Researcher: A leucine follows a proline in a hydrophobic loop at the binding site of our target, the large ribosomal RNA subunit accumulation protein YceD from Gammaproteobacteria.

The target sequence is: MSVTLPSSVDAWREVRARRSFQGQLPLSAFKRLCEVLASPEGDVAYELDFGKDDILGISYVAVRAKVSPTLICQRSLEPFQLPVEVDTRLGLIVDEREEASLPEGYEALLLEQDGKMDLLAAIEDELLLALPLVPVNPDYELPEEITGSDEEDVPSSPEASDNPFAALRGLIK

The starting minibinder, 78 residues long, is: GKYFIVLEFYNGGRLVYRAEFELSRFYISYREAERIAEKAFREAEENGIRVTQVNVFAEDEKGRRYSFYTLRRLLEQQ

In silico complex, binder last:
Amino acid sequence: MSVTLPSSVDAWREVRARRSFQGQLPLSAFKRLCEVLASPEGDVAYELDFGKDDILGISYVAVRAKVSPTLICQRSLEPFQLPVEVDTRLGLIVDEREEASLPEGYEALLLEQDGKMDLLAAIEDELLLALPLVPVNPDYELPEEITGSDEEDVPSSPEASDNPFAALRGLIK
Amino acid sequence: GKYFIVLEFYNGGRLVYRAEFELSRFYISYREAERIAEKAFREAEENGIRVTQVNVFAEDEKGRRYSFYTLRRLLEQQ
């Protein structure tokens, strides 16, 4: 089913309908996400499933998404693509105290009073949380003299690591 | 308004790294904060960054801080 993703829905209505949304969006549509990427090129495949766990009585939205964003490697400072997948079940709550009642396997989503939620933003939040905090290209090779590097593990590791502002992910402000 | 999740990474009381993300949610749960902090420790270890404490909190556009979560753990020695 090829359906345009609505910008705002009543989450409780979607739970009652057990509604699913799925499709593909250009990565450039995710503005907050693109601010931490090296490039807006690519696509996000997504699936949102609203439902209720009949045994536990928990209303939820399951967020699945896949994307291969371009990140800047913090060791080489060169761009690389990193496949990212999200599969998060968000338990819908209206009061912070309800979080303690969620079992493992659920993250809490505290809805505002009107029960509205932005589906694009929800996908974007999960993708942002799934990105590595310190991106490093997994194909980056260790220095050739690996035996020598063990002795100096304290003083000269990343010279930028002592600076709280160096190489920070999410500094788009 | 805008809200941010902020992470502060410390080595023995010294701030060594900071990351922040703008999220559409103004609330972070204890469980979510714990998972984020554990991810931060794992990634720091994988990158050879010595970290003994991670703080996770929400911050608004004016820099006011909400919800503080702190995770400390022993340095890897094995």

Modeller: That leucine is the target's Leu133, and the site also includes an acidic patch around Glu107, Asp125 and Glu126. Every structure and binding outcome here comes from prediction, with nothing measured.

Researcher: Take each step against the running best, initially the starting binder. What does p.Arg18Pro do?

Modeller: Arg18, in the binder's second strand, has no lasting contact with the target. Predicted affinity is about the same, so the substitution is not kept. Proline finds no partner either, which probably explains the indifference, although binder Lys39 loses a hydrogen bond to target Ala130.

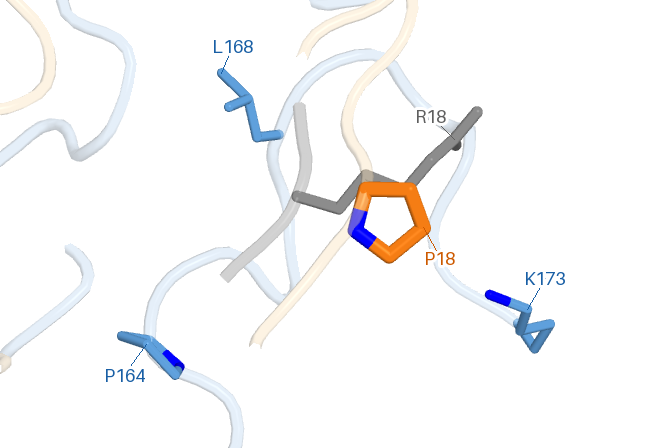
The p.Arg18Pro site, with the old side chain gray, the new one orange, and target Pro164, Leu168 and Lys173 blue. Dashes in these pictures mark polar contacts in a single prediction; the text goes by what most predictions agree on, which may be fewer bonds.

Researcher: What about p.Asn47Ile, in the binder's first helix?

Modeller: Asn47 hydrogen-bonds through its backbone to target Arg75. The variant is predicted to bind more tightly and becomes the running best. Isoleucine keeps that bond and rests against target Arg75, Val134 and Val136, so the gain likely comes from covering nonpolar surface.

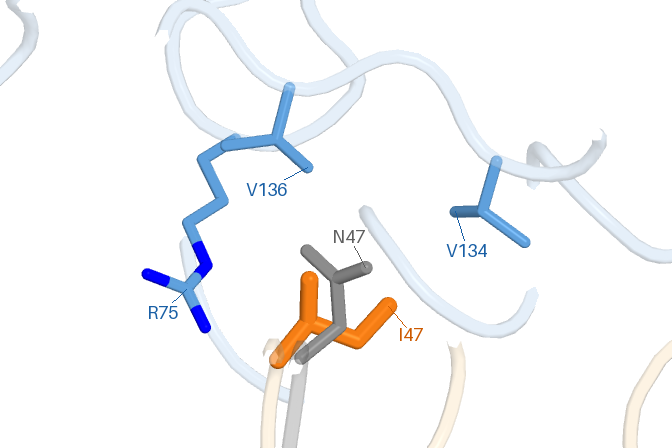
The p.Asn47Ile substitution beside target Arg75, Val134 and Val136.

Researcher: And p.Val16Ala together with p.Tyr27Thr?

Modeller: Val16, in the second strand, only grazes target Leu171. Tyr27, in a binder loop, lies against target Glu96 and Leu110 and hydrogen-bonds to Glu99. Predicted affinity falls sharply, and both are discarded. The variant cannot be placed reliably, so its contacts are unknown. Losing tyrosine's ring and reach is a plausible cause, but neither substitution is seen alone.

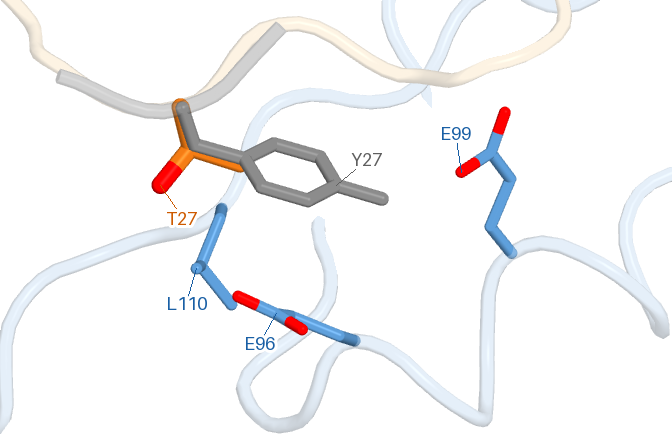
The p.Tyr27Thr substitution overlaid on the earlier design's pose, with target Glu96, Glu99 and Leu110.

Researcher: How does p.Glu32Arg fare?

Modeller: The binder's Glu32, in the first helix, sits near the like charges of target Glu107 and Glu126. Predicted affinity rises, and this is the new running best. Arginine forms salt bridges with both and contacts target Leu129, as binder Ile5 now does too. Turning repulsion into attraction is the likely reason.

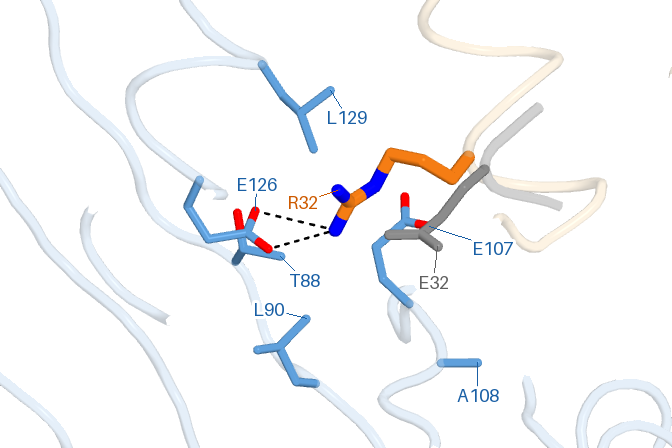
The p.Glu32Arg substitution among target Glu107, Glu126 and Leu129.

Researcher: The next step pairs p.Phe21Arg with p.Ile47Asn. What happens?

Modeller: Phe21, in the second strand, leans on target Leu133, while Ile47 covers target Arg75, Val134 and Val136. The pair is predicted to bind more tightly, and both carry forward. Arg21 hydrogen-bonds to the target backbone at Leu128, Leu131 and Pro132 while lying along the nearby leucines. The restored Asn47 keeps the Arg75 bond, bonds to the backbone of Val134 and touches Val136. Arginine suits exposed carbonyl oxygens, which may explain the gain, though the step does not separate the substitutions.

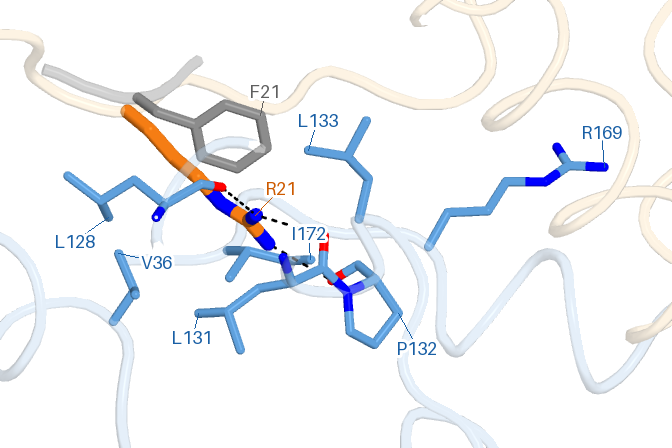
The p.Phe21Arg substitution with target Leu128, Leu131, Pro132 and Leu133.

Researcher: What of p.Ala19Val, on the same strand?

Modeller: Ala19 hardly reaches target Leu133. Predicted affinity rises, so valine joins the running best. It presses against Leu133, and binder Lys39 and Glu43 also gain contact with that leucine. The larger side chain probably fills a gap beside it.

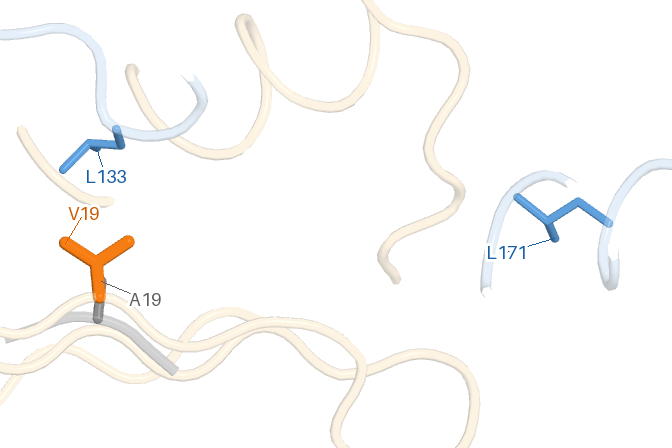
The p.Ala19Val substitution near target Leu133 and Leu171.

Researcher: And p.Phe9His with p.Asn47Phe?

Modeller: Phe9, in the first strand, rests on target Val134, and Asn47 contacts target Arg75 and Val136. This variant is predicted to bind more weakly and is dropped. The binder shifts, His9 hydrogen-bonds to target Glu151, and Phe47 keeps the partners asparagine had. Binder Tyr17 also loses its hold on target Leu133 and Val134. Uncovering Val134 may be the cost, but either substitution could be responsible.

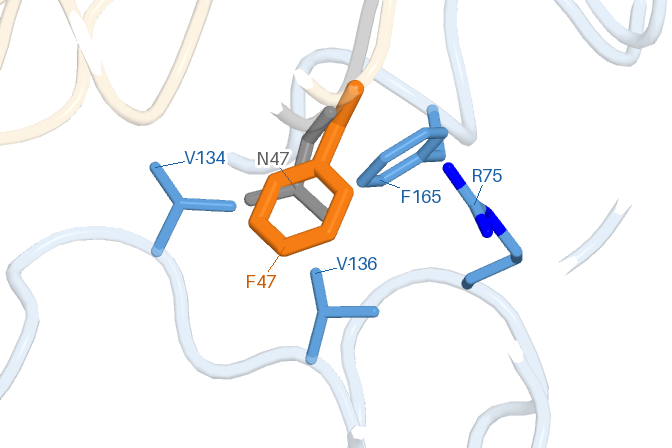
The p.Asn47Phe substitution with target Arg75, Val134, Val136 and Phe165.

Researcher: What does p.Glu43Leu do?

Modeller: From the first helix, Glu43 lies along target Pro132, Leu133 and Val134, hydrogen-bonding to the backbone of the latter two. Predicted affinity falls, so glutamate stays. Leucine meets target Val134, Val136 and Phe165 in a shifted pose. Its side chain cannot accept hydrogen bonds from backbone amides, and the new nonpolar contact apparently fails to compensate.

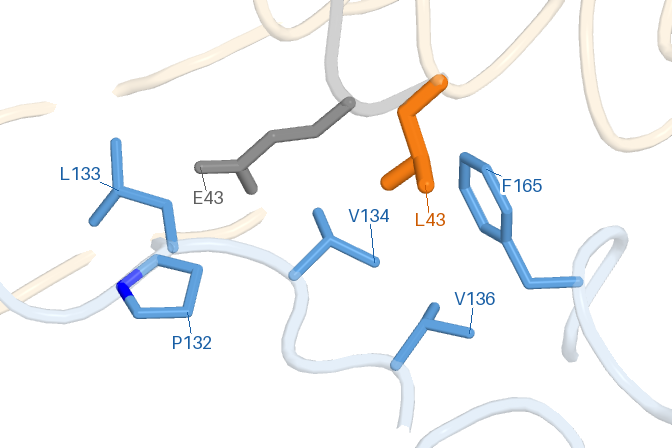
The p.Glu43Leu substitution beside target Pro132, Leu133, Val134, Val136 and Phe165.

Researcher: How about p.Tyr30Glu?

Modeller: Tyr30, early in that helix, just brushes target Glu99. Predicted binding is essentially unchanged, and the running best stands. Glutamate makes no stable contact, suggesting that this side chain contributes little.

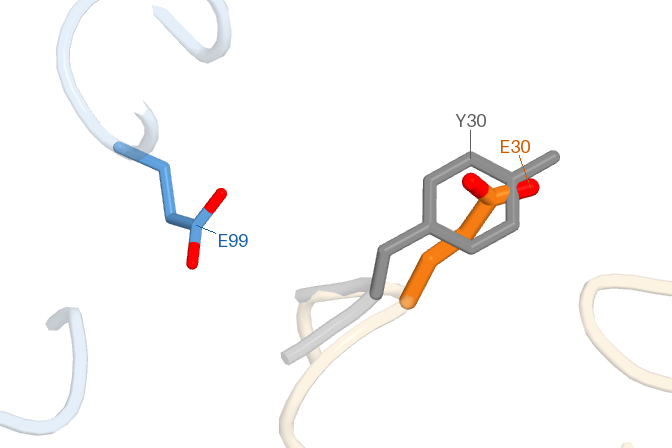
The p.Tyr30Glu substitution near target Glu99.

Researcher: And p.Asn47Glu?

Modeller: Asn47 has its backbone bond to target Arg75 and touches Val136. Predicted affinity holds level, so asparagine remains. Glutamate keeps both contacts and adds a salt bridge to Arg75. That attraction may only repay the cost of taking water away from the charges.

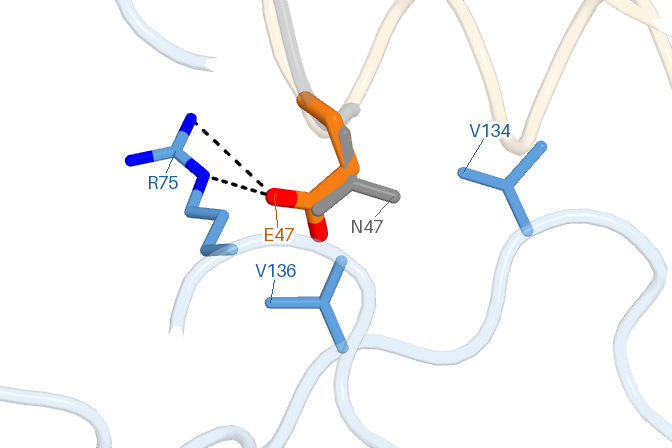
The p.Asn47Glu substitution with target Arg75, Val134 and Val136.

Researcher: What comes of p.Phe9Leu plus p.Glu43Gln?

Modeller: Phe9 covers target Val134, and Glu43 grips the loop from Pro132 to Val134. The pair is predicted to bind more weakly and is set aside. Leu9 has no persistent contact, while Gln43 retains Pro132 and the Leu133 backbone bond. Both positions let go of Val134, a likely cause, though their shares cannot be told apart.

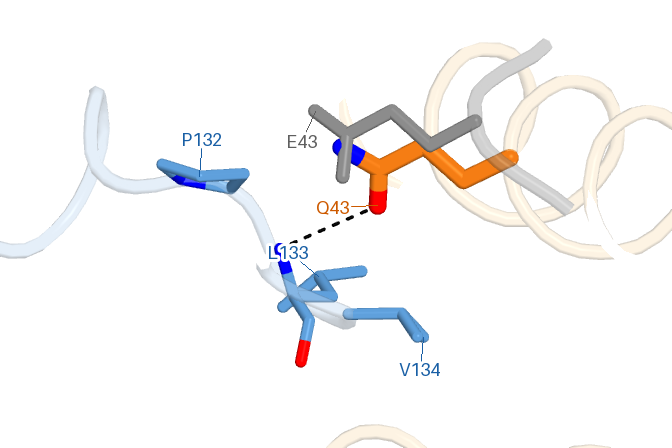
The p.Glu43Gln substitution beside target Pro132, Leu133 and Val134.

Researcher: And p.Glu20Lys with p.Arg50Val?

Modeller: Glu20, in the second strand, skims target Val36, and the binder's loop residue Arg50 has no regular partner. The prediction hardly moves, and neither is kept. Lys20 likewise skims Val36 and Val50 stays unengaged, so both positions seem peripheral.

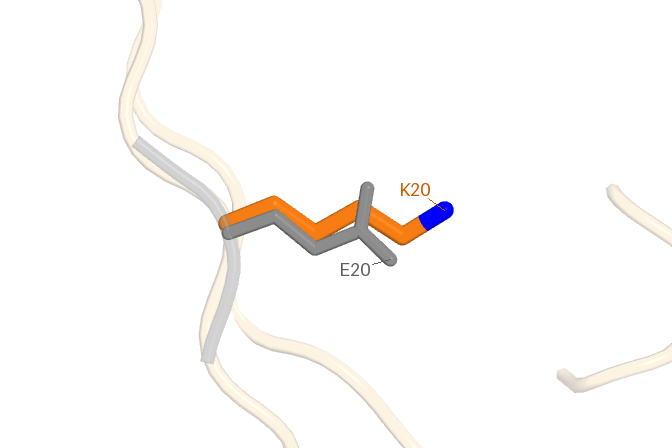
The p.Glu20Lys substitution, with no target residue near enough to draw.

Researcher: What about p.Leu23Ile?

Modeller: Leu23, in a binder loop, nestles against target Asp125, Leu128 and Leu129. Predicted affinity is similar, and leucine stays. Isoleucine makes only glancing contact with the target's Arg32 and Asp125. Gains elsewhere, including binder Tyr17 against target Leu168, may offset the lost packing.

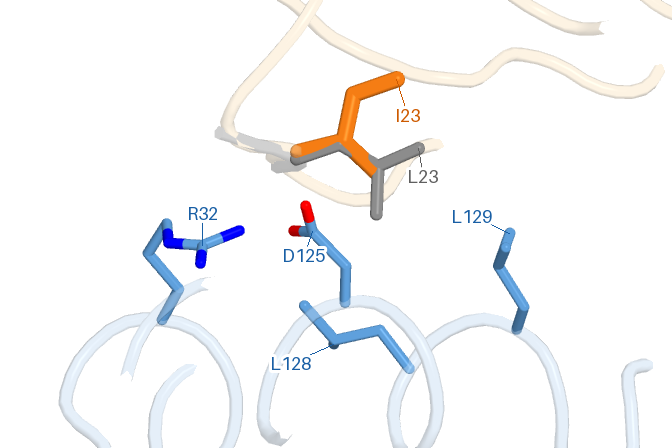
The p.Leu23Ile substitution among target Arg32, Asp125, Leu128 and Leu129.

Researcher: How does p.Arg35Glu fare?

Modeller: Arg35, in the first helix, forms a salt bridge with target Glu107. The variant is predicted to bind about as tightly, leaving the running best in place. Glutamate now puts a like charge beside Glu107, and the contacts do not explain why that is tolerated.

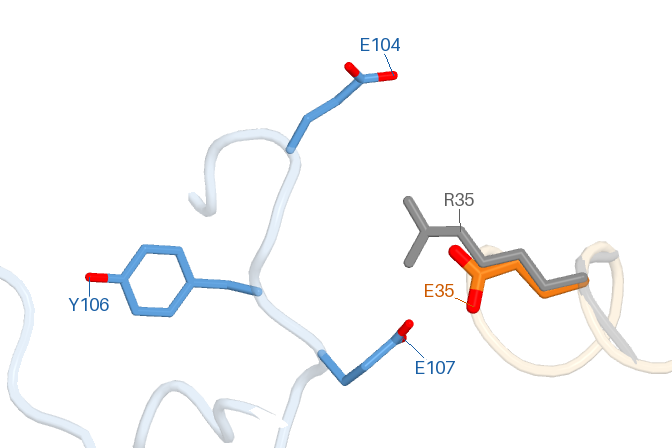
The p.Arg35Glu substitution near target Glu104, Tyr106 and Glu107.

Researcher: And p.Ser24Asn?

Modeller: The binder's loop residue Ser24 hydrogen-bonds to target Asp125 through both backbone and side chain. There is no clear change in predicted affinity, so serine stays. Asparagine keeps the backbone bond and trades the other for contact with target Ala121, perhaps an even exchange.

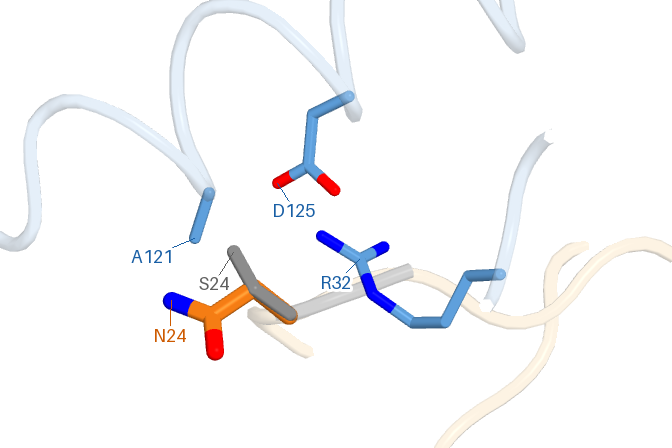
The p.Ser24Asn substitution with target Arg32, Ala121 and Asp125.

Researcher: What happens with p.Glu43Ala and p.Gly48Lys?

Modeller: Glu43 holds the target backbone at Leu133 and Val134, while Gly48, in a binder loop, scarcely meets target Arg75. Predicted affinity falls, and the pair is dropped. Ala43 loses touch with the target, and Lys48 reaches target Thr147. Losing glutamate's bonds would fit the other variants at position 43, although lysine may contribute.

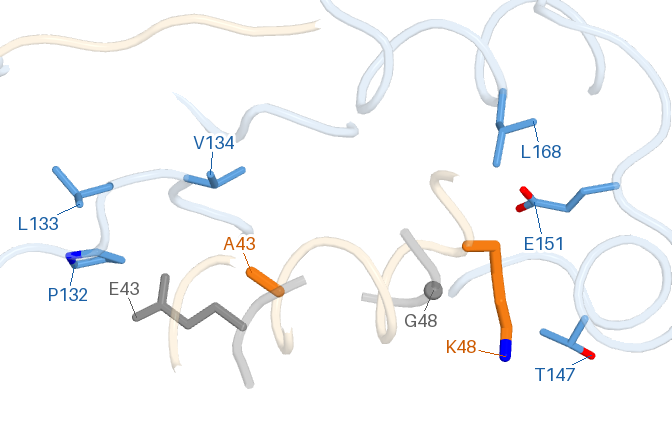
The p.Glu43Ala and p.Gly48Lys substitutions with target Pro132, Leu133, Val134 and Thr147.

Researcher: And p.Arg25Gln with p.Arg32Lys?

Modeller: Binder Arg25, in a loop, rests on target Leu109 and bonds to the backbone of Leu110. Binder Arg32 pairs with target Glu107 and Glu126 and touches Leu129. Predicted affinity stays about level, and neither is adopted. Gln25 keeps the backbone bond and Lys32 keeps the salt bridges and packing, suggesting that either positive residue serves at position 32.

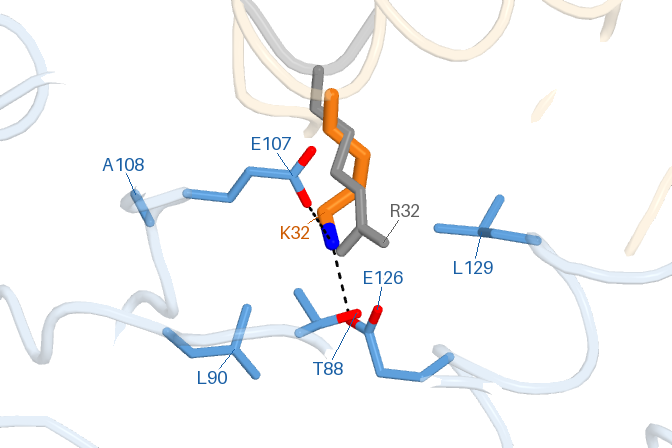
The p.Arg32Lys substitution among target Glu107, Glu126 and Leu129.

Researcher: Which design ranks best overall?

Modeller: The one carrying p.Ala19Val, p.Phe21Arg and p.Glu32Arg, with position 47 back at asparagine. It is predicted to bind far more tightly than the start, and its interface is modelled with confidence.

Its sequence is: GKYFIVLEFYNGGRLVYRVERELSRFYISYRRAERIAEKAFREAEENGIRVTQVNVFAEDEKGRRYSFYTLRRLLEQQ

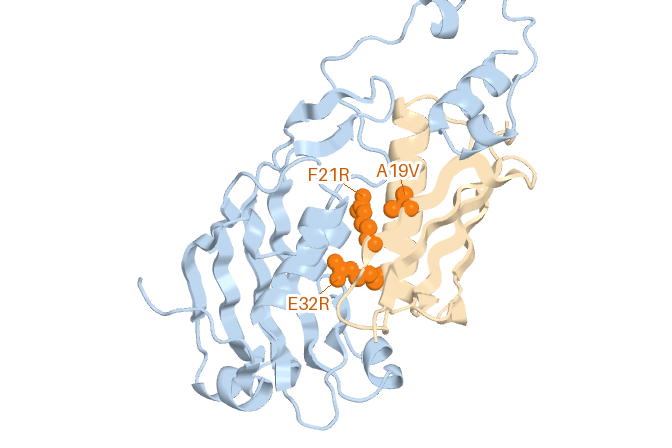
The whole final complex, with the target pale blue, the binder pale orange, and side chains that differ from the start as orange spheres.

Researcher: So what does this target want from a binder?

Modeller: The predictions favor engaging both the backbone and the side chains of the target around Leu133. On the binder, that means glutamate at 43 to accept backbone hydrogen bonds and valine at 19 against the leucine. Arginine at 21 as a donor and phenylalanine at 9 over target Val134 also appear to suit it, though that evidence comes from paired substitutions, as does the case for tyrosine at 27. Position 32 wants a positive charge facing target Glu107 and Glu126. At 47, isoleucine, asparagine and glutamate can each reach target Val136.

Binder positions 18, 20, 23, 24, 25, 30, 35 and 50 tolerate the substitutions seen, so a salt bridge or packing contact does not always matter to predicted affinity. The predictions argue against an acid at 32, against replacing Glu43 even when nonpolar contact is gained, and, less certainly, against shrinking the aromatic side chains at 9 and 27.